# Mutating a minibinder against an archaeal [Fe-S]-binding protein

Target, an [Fe-S]-binding protein from Archaea: MAKRLAILDANRCVGCQLCMLACSERLGFAGLNKSAIRVVSTGGVERGFTIIVCRACSDPPCARACPEDALRIREGGGVILIPDRCNGCGHCVEACDLGAIRLDEETQKPIVCVYCGYCADFCPHGVIALQEVGR

Starting binder: GNHKYRIKKKYIRRMMIMLLKHLAYIAKKEGDKKGYDYYIKLIKEFEEKKENYIEKFIKILKKLLDKYKDDDQIKNLIIKNIEILENQ

Predicted complex (target, then binder):
């Protein structure tokens, strides 16, 4: 069964950003810029944090928006990036209703979750977990 | 309720290394050669440590709060990591 990141309870998030560090590090980068998962302060109306991560859509709008078919639909939900096909247009960024896709500033290709769950391994508060799609 | 969520022990060293790599990245971007070399040295040192490295790392992070006292984002990142490590 296909798996994806689930947000179990965003109110437990303390903003430590270990999930972002882990995601970047798994991809071979230091820092936070290449992370497919993001933690954003929700200041203003509510104290706390919003976690933005791909939800592995069954009919992903990012794939439909791609003119080069660079985002293939993954069996069971979500997408897989084929970097050689991507022309850097950014339509996928605008198409994602969750804001889960950003362009890499260096390559101009989308930073796409690979559904590995590594970020969840470093969350000390059980905010996120890798779960089967449809849960 | 009573909930206790902790980083698995096998990942604590990796957590420490990831944070140091991030600080090294920032130091390099800012032209802080001395800081960069220091964080690289610490990474190598903690990759080799077998015992008591958590307590030593917490002490180092507490000293780094002074260095980054005027950078709220880095300061908060360090504080949150100290809190997580102290619960190990």
């Amino acid at each position: 069964m296909a798996k994806r990141l689930a947000i179990l309870d965003a109110n437990r998030c303390v903003g430590c950003q270990l999930c972002m560090l882990a995601c970047s590090e798994r991809l071979g980068f230091a820092g936070l810029n290449k992370s497919a998962i993001r933690v954003v302060s929700t200041g203003g109306v509510e104290r706390g944090f919003t976690i933005i991560v791909c939800r592995a859509c069954s009919d992903p709008p990012c794939a439909r928006a791609c003119p080069e078919d660079a985002l293939r639909i993954r069996e069971g939900g979500g997408v897989i990036l084929i970097p050689d096909r991507c022309n850097g247009c950014g339509h996928c960024v605008e198409a994602c209703d969750l804001g889960a896709i950003r362009l890499d500033e260096e390559t101009q290709k989308p930073i796409v979750c690979v559904y590995c769950g590594y970020c969840a391994d470093f969350c000390p508060h059980g905010v996120i977990a890798l779960q089967e799609v449809g849960r | 309720g009573n909930h206790k969520y902790r980083i698995k022990k096998k990942y604590i060293r990796r957590m420490m290394i990831m944070l140091l790599k991030h600080l090294a990245y920032i130091a390099k971007k800012e032209g802080d050669k001395k800081g960069y070399d220091y964080y690289i040295k610490l990474i190598k040192e903690f990759e080799e440590k077998k015992e008591n490295y958590i307590e030593k790392f917490i002490k180092i992070l507490k000293k780094l709060l002074d260095k980054y006292k005027d950078d709220d984002q880095i300061k908060n990142l360090i504080i949150k990591n100290i809190e997580i490590l102290e619960n190990q």

The structures and binding effects below were computed rather than measured, so however plausible, they remain predictions.

## 1. K4->H + I84->V

For K4->H + I84->V, predicted affinity was higher than for the starting binder. Binder position 4, in helix 1, had no stable target contact as either residue. In helix 4, the smaller V84 packed against target C16 and P124 just as isoleucine had, while nearby binder N81 gained a hydrogen bond to the backbone of target C16. The shorter side chain may have let the helix settle against that loop, though the mutations were not tested separately. This design became the parent.

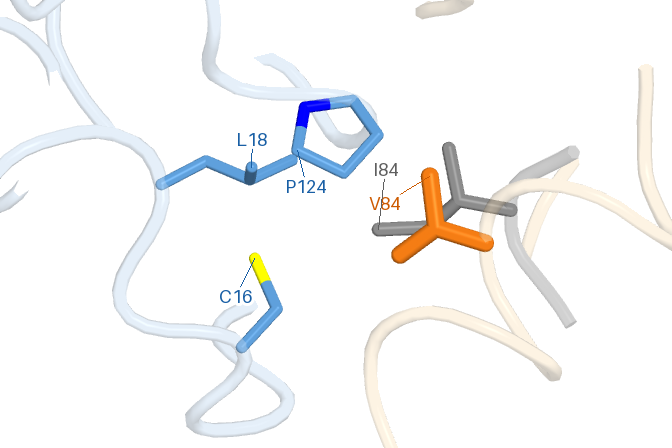
I84->V beside target C16, L18 and P124, with the old side chain in gray, the new one in orange and target residues in blue. Throughout, dashed lines are the polar contacts of just the one model drawn; the text follows the consensus of the predictions, so the two can differ.

## 2. I40->S

With I40->S, computed binding came out stronger than for the parent. Neither the hydrophobic isoleucine nor the small, polar serine at this helix 2 position made a lasting contact with the target, so the contacts did not explain the gain. S40 was carried forward.

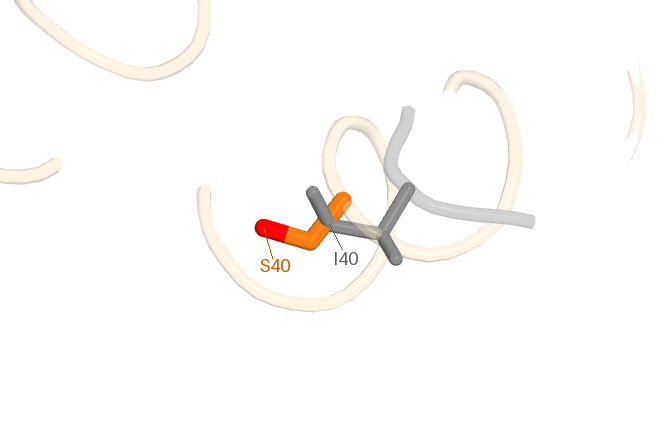
I40->S, with no target residue close enough to draw.

## 3. R6->M

The mutation R6->M brought essentially no change in predicted binding. In helix 1, R6 had only grazed target P124, whereas M6 formed a backbone-to-backbone hydrogen bond with it, a bond that needs no particular side chain. Meanwhile, binder Y5 lost its packing on target G126, and binder R14 its packing on target E25. The gain and losses may have offset each other. The parent was kept.

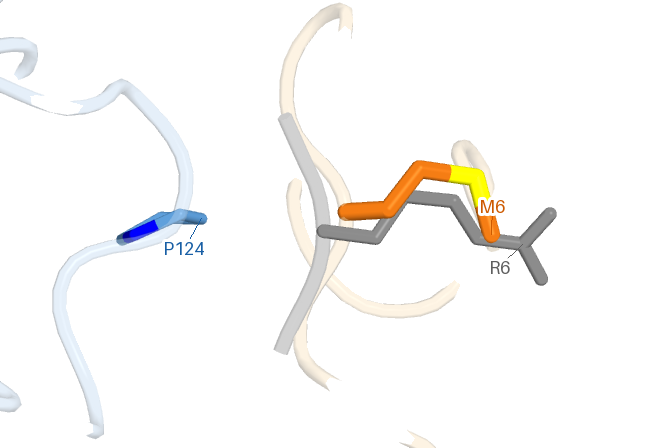
R6->M next to target P124.

## 4. H22->Y

Given H22->Y, modelled binding rose sharply. The helix 1 histidine had rested on target L21, G31 and L32. Tyrosine kept the two leucines but not G31, and binder L19 now packed against target L18 and L21. The larger aromatic ring probably suited this leucine-rich patch better and may have helped seat the neighboring turn of helix 1. This design became the parent.

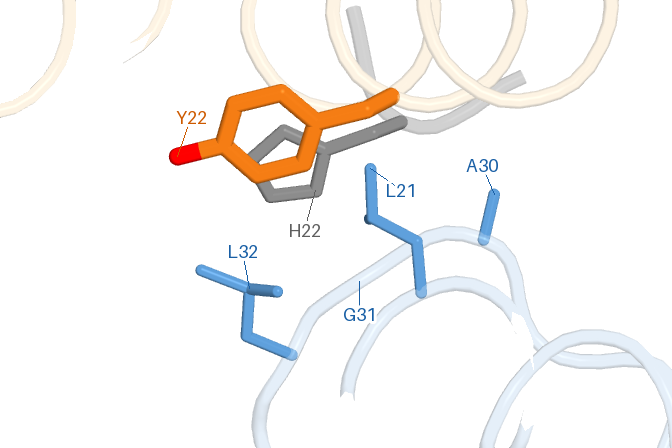
H22->Y among target L21, A30, G31 and L32.

## 5. M18->G + K21->R

The binder with M18->G + K21->R was predicted to fall far short of the parent, and no reliable complex was obtained. In the parent, binder M18 reached from helix 1 to target L21, A22, E25 and F122, while binder K21 only brushed target A30. Glycine removes the side chain and also destabilizes helices, making it a likelier cause than the conservative switch to arginine, though neither was isolated. Both were discarded.

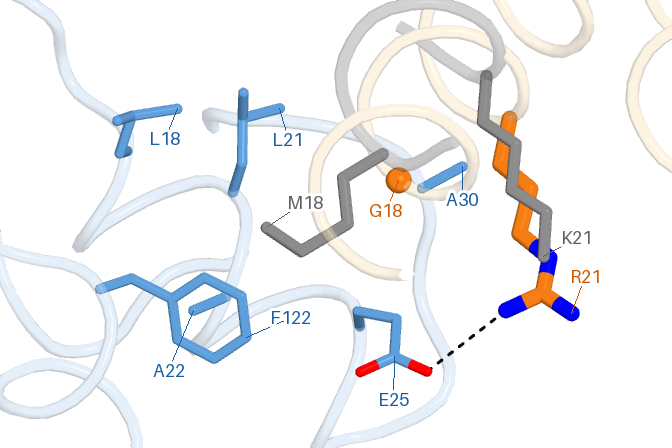
M18->G + K21->R with target L18, L21, A22, E25, A30 and F122.

## 6. R14->F + M18->S + N81->D

For R14->F + M18->S + N81->D, predicted affinity was far lower than the parent's, and the binder could not be placed with confidence. Binder R14, in helix 1, had formed a salt bridge with target E25 and packed on F122; phenylalanine cannot supply that charge. Serine is too short and polar to replace the hydrophobic packing of M18. Binder N81 had touched target L18 and hydrogen-bonded to the C16 backbone, and aspartate lacks its donor amide. Any of these could have contributed, and none was kept.

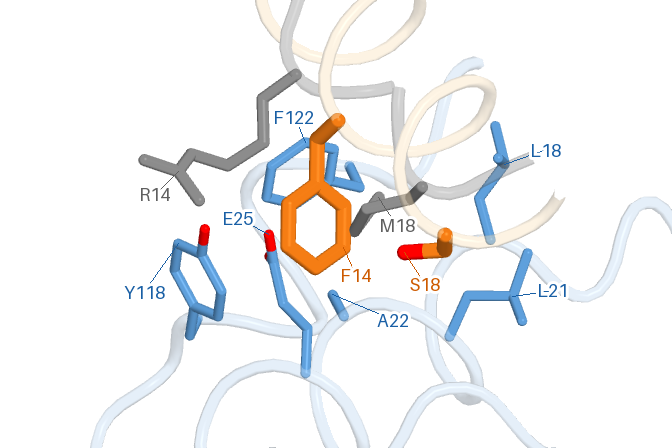
M18->S and R14->F laid onto the parent's pose, with target L18, L21, A22, E25, Y118 and F122.

## 7. M18->V + Y22->H

With M18->V + Y22->H, computed binding came out much weaker, again without a trustworthy pose. Valine is hydrophobic but short and β-branched, and probably could not span target L21, A22, E25 and F122 as methionine did. However, restoring histidine against target L21 and L32 also undid the large gain of design 4, so the cost of valine alone was unknown. The parent stood.

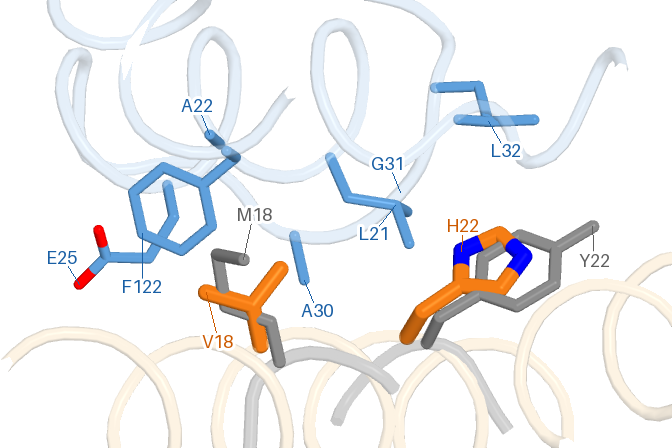
M18->V + Y22->H with target L21, A22, E25, A30, G31, L32 and F122.

## 8. L19->P + Y25->I

The pair L19->P + Y25->I produced a steep decline in predicted binding and left the binder's placement uncertain. Binder L19 had packed on target L18 and L21, and binder Y25 had covered the target stretch F29, A30 and G31. Proline probably disrupted helix 1 in the middle of its binding face, and isoleucine offers no flat ring to lay over that stretch. The two effects could not be separated, and both mutations were dropped.

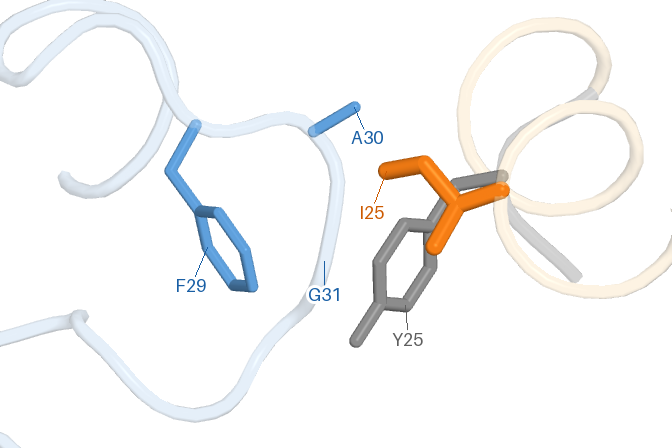
Y25->I laid onto the parent's pose, near target F29, A30 and G31.

## 9. D37->K

Given D37->K, modelled binding stayed about level. This helix 2 position had no persistent target contact with either charge, consistent with its tolerance of the reversal. Binder R14 lost its packing on target E25 at no evident cost. The parent was retained.

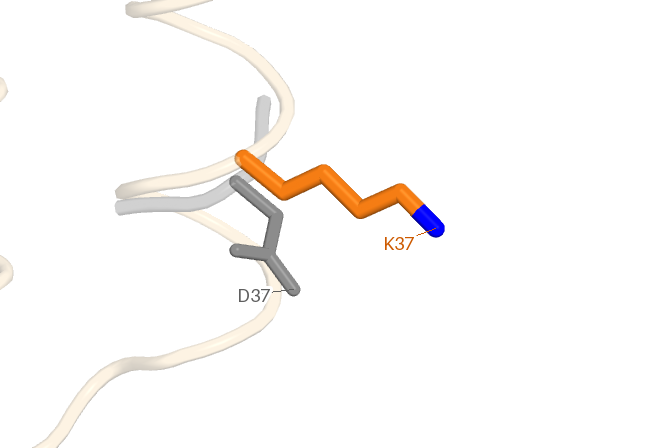
D37->K, with no target residue near enough to show.

## 10. L77->Q

The binder with L77->Q was predicted to underperform the parent by a wide margin. Both residues packed from helix 4 against target Q17, and the only contact lost was between binder Y25 and target F29. That hardly explained so large a drop. Leucine may have provided hydrophobic cover at the interface, or support for the binder's fold, that a polar amide could not. L77 stayed.

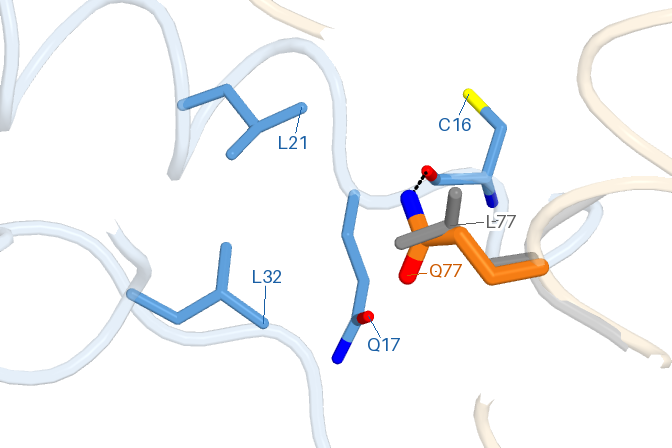
L77->Q with target C16, Q17, L21 and L32.

## 11. Y11->M

For Y11->M, predicted affinity was lower than the parent's. Methionine preserved this helix 1 position's packing on target D121 and F122 but lost the hydrogen bond to D121. Elsewhere, binder V84 gained packing on target C16, while binder R14 and M15 lost theirs on target E25 and F122, respectively. The missing hydrogen bond was a plausible cause, since methionine has no side-chain donor. The mutation was not kept.

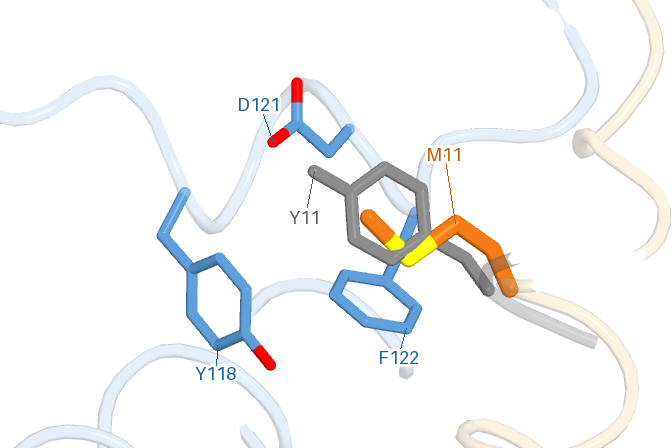
Y11->M beside target Y118, D121 and F122.

## 12. Y22->L + K80->E

With Y22->L + K80->E, computed binding came out far weaker than for the parent. Binder L22 still reached target L21 and L32 and added G31. In helix 4, K80 had lain against target G15 and C16, whereas E80 lay against V14 and C16. Since both positions stayed in contact, the loss may have reflected chemistry: less aromatic surface on the leucine patch, a negative charge beside the cysteine-bearing loop, or both. The parent was unchanged.

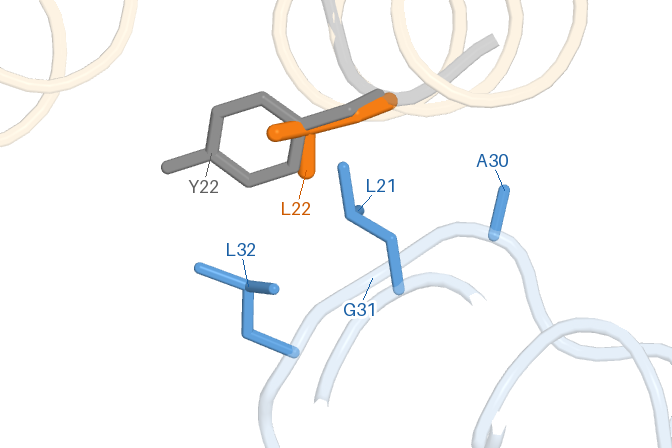
Y22->L among target L21, A30, G31 and L32.

## 13. I7->M + Y11->N + K34->E

The combination I7->M + Y11->N + K34->E gave an improvement in predicted binding. In helix 1, I7 had packed on target F122 and P124, but M7 only skimmed D121. N11 kept the packing on target F122 and hydrogen-bonded to the backbone of D121. Binder position 34, in helix 2, had no stable contact before or after.

The shifts at binder V84, R14 and M15 matched those in design 11, so they did not distinguish the two outcomes. Unlike methionine, asparagine preserved a hydrogen bond to target D121, which suggested that a donor mattered more here than a ring. No single mutation could be credited, and all three passed into the new parent.

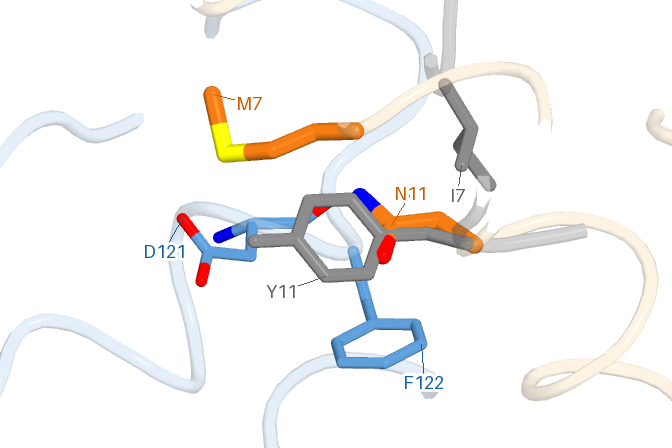
I7->M and Y11->N near target D121 and F122, with the old binder laid onto the new pose.

## 14. L19->I + D66->K

Given L19->I + D66->K, modelled binding held roughly steady. Binder I19 kept the packing on target L18 but no longer reached L21, and position 66, in helix 3, had no steady target contact with either charge. A similarly sized hydrophobic residue appeared adequate at position 19. Neither mutation was adopted.

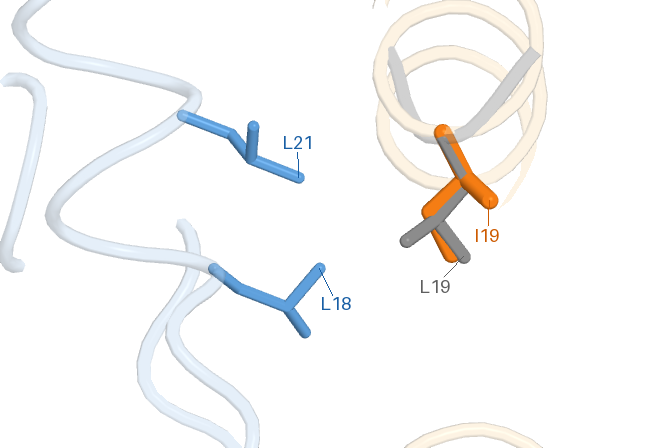
L19->I beside target L18 and L21.

## 15. E55->K

The binder with E55->K was predicted to bind less well than the parent. Neither residue at this helix 3 position made a stable target contact, leaving the decline unexplained by the interface. An effect on the binder's internal electrostatics was possible. E55 was retained.

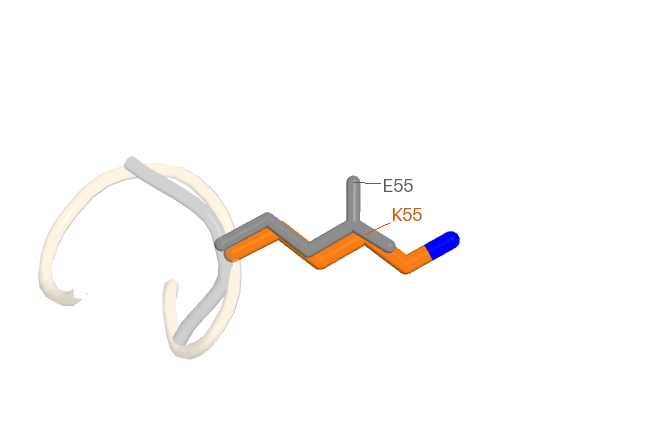
E55->K, with no target residue within drawing range.

## 16. L19->I + I78->L

For L19->I + I78->L, predicted affinity was similar to the parent's. Binder I19 again touched target L18 but not L21. Position 78, in helix 4, made no lasting target contact as either isomer, although neighboring L77 lost its packing on target Q17. These conservative swaps seemed tolerated, but the parent was kept.

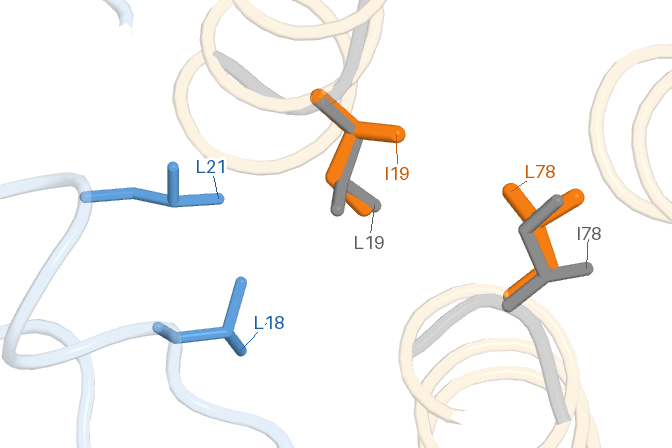
L19->I + I78->L, with target L18 and L21.

## 17. R14->I + L77->Q + V84->I

With R14->I + L77->Q + V84->I, computed binding came out much weaker, and the binder adopted a different pose. Binder position 14 exchanged its salt bridge to target E25 and packing on F122 for packing on L21. Position 77 moved from target Q17 to P124, and position 84 from target C16 and P124 to F122. L77->Q had been very costly alone in design 10, and losing the charged anchor may have helped the binder shift. None of the three was kept.

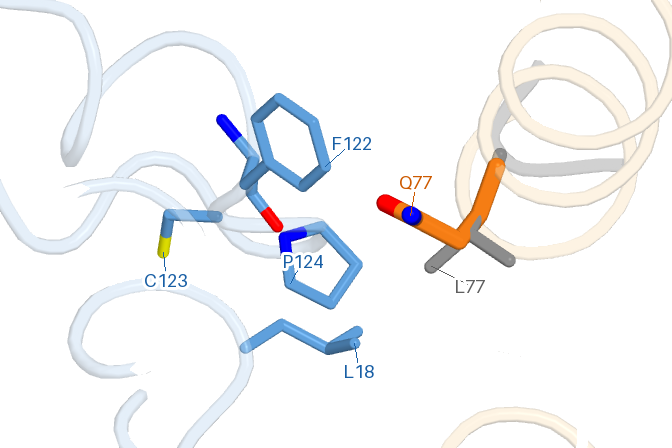
L77->Q with target L18, F122, C123 and P124, the old binder laid onto the new pose.

## The final design

Design 13 was the best overall, with a confidently modelled interface and far stronger predicted binding than the starting binder. It carried K4->H + I7->M + Y11->N + H22->Y + K34->E + I40->S + I84->V.

Final sequence: GNHHYRMKKKNIRRMMIMLLKYLAYIAKKEGDKEGYDYYSKLIKEFEEKKENYIEKFIKILKKLLDKYKDDDQIKNLIIKNIEVLENQ

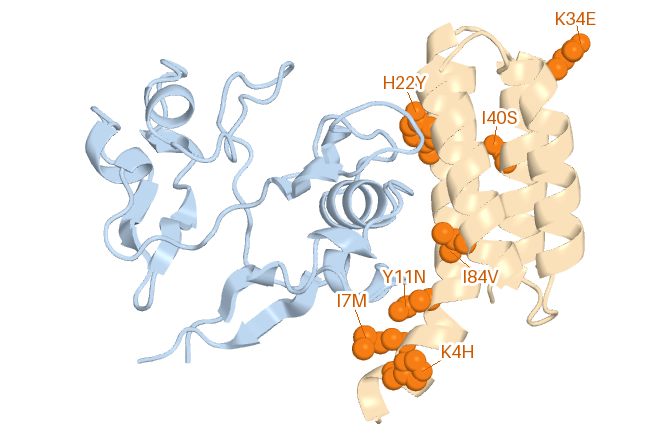
The final complex, with the target in pale blue, the binder in pale orange and side chains that differ from the start as orange spheres.

## What this target wants from a binder

The predictions favored an intact helix 1 laying hydrophobic side chains across target L18, L21, A22, L32 and F122. Binder M15, M18 and L19 supplied much of this surface, with isoleucine tolerated at 19. Tyrosine at binder position 22 gave the largest gain from a single mutation, and Y25 covered target A30 and G31. Polar contacts flanked this patch: binder R14 and K21 formed salt bridges with target E25, and position 11 did best with a hydrogen-bond donor for target D121.

On helix 4, the favored binder residues were hydrophobic L77 against target Q17, K80 beside G15 and C16, N81 bonded to the C16 backbone, and compact V84 against C16 and P124.

Single mutations argued against glutamine at binder position 77, methionine at 11 and lysine at 55, and for tyrosine over histidine at 22. Combined mutations suggested, less firmly, avoiding short side chains at 18, proline at 19, nonaromatic residues at 22 and 25, loss of the positive charge at 14, and acids at 80 and 81.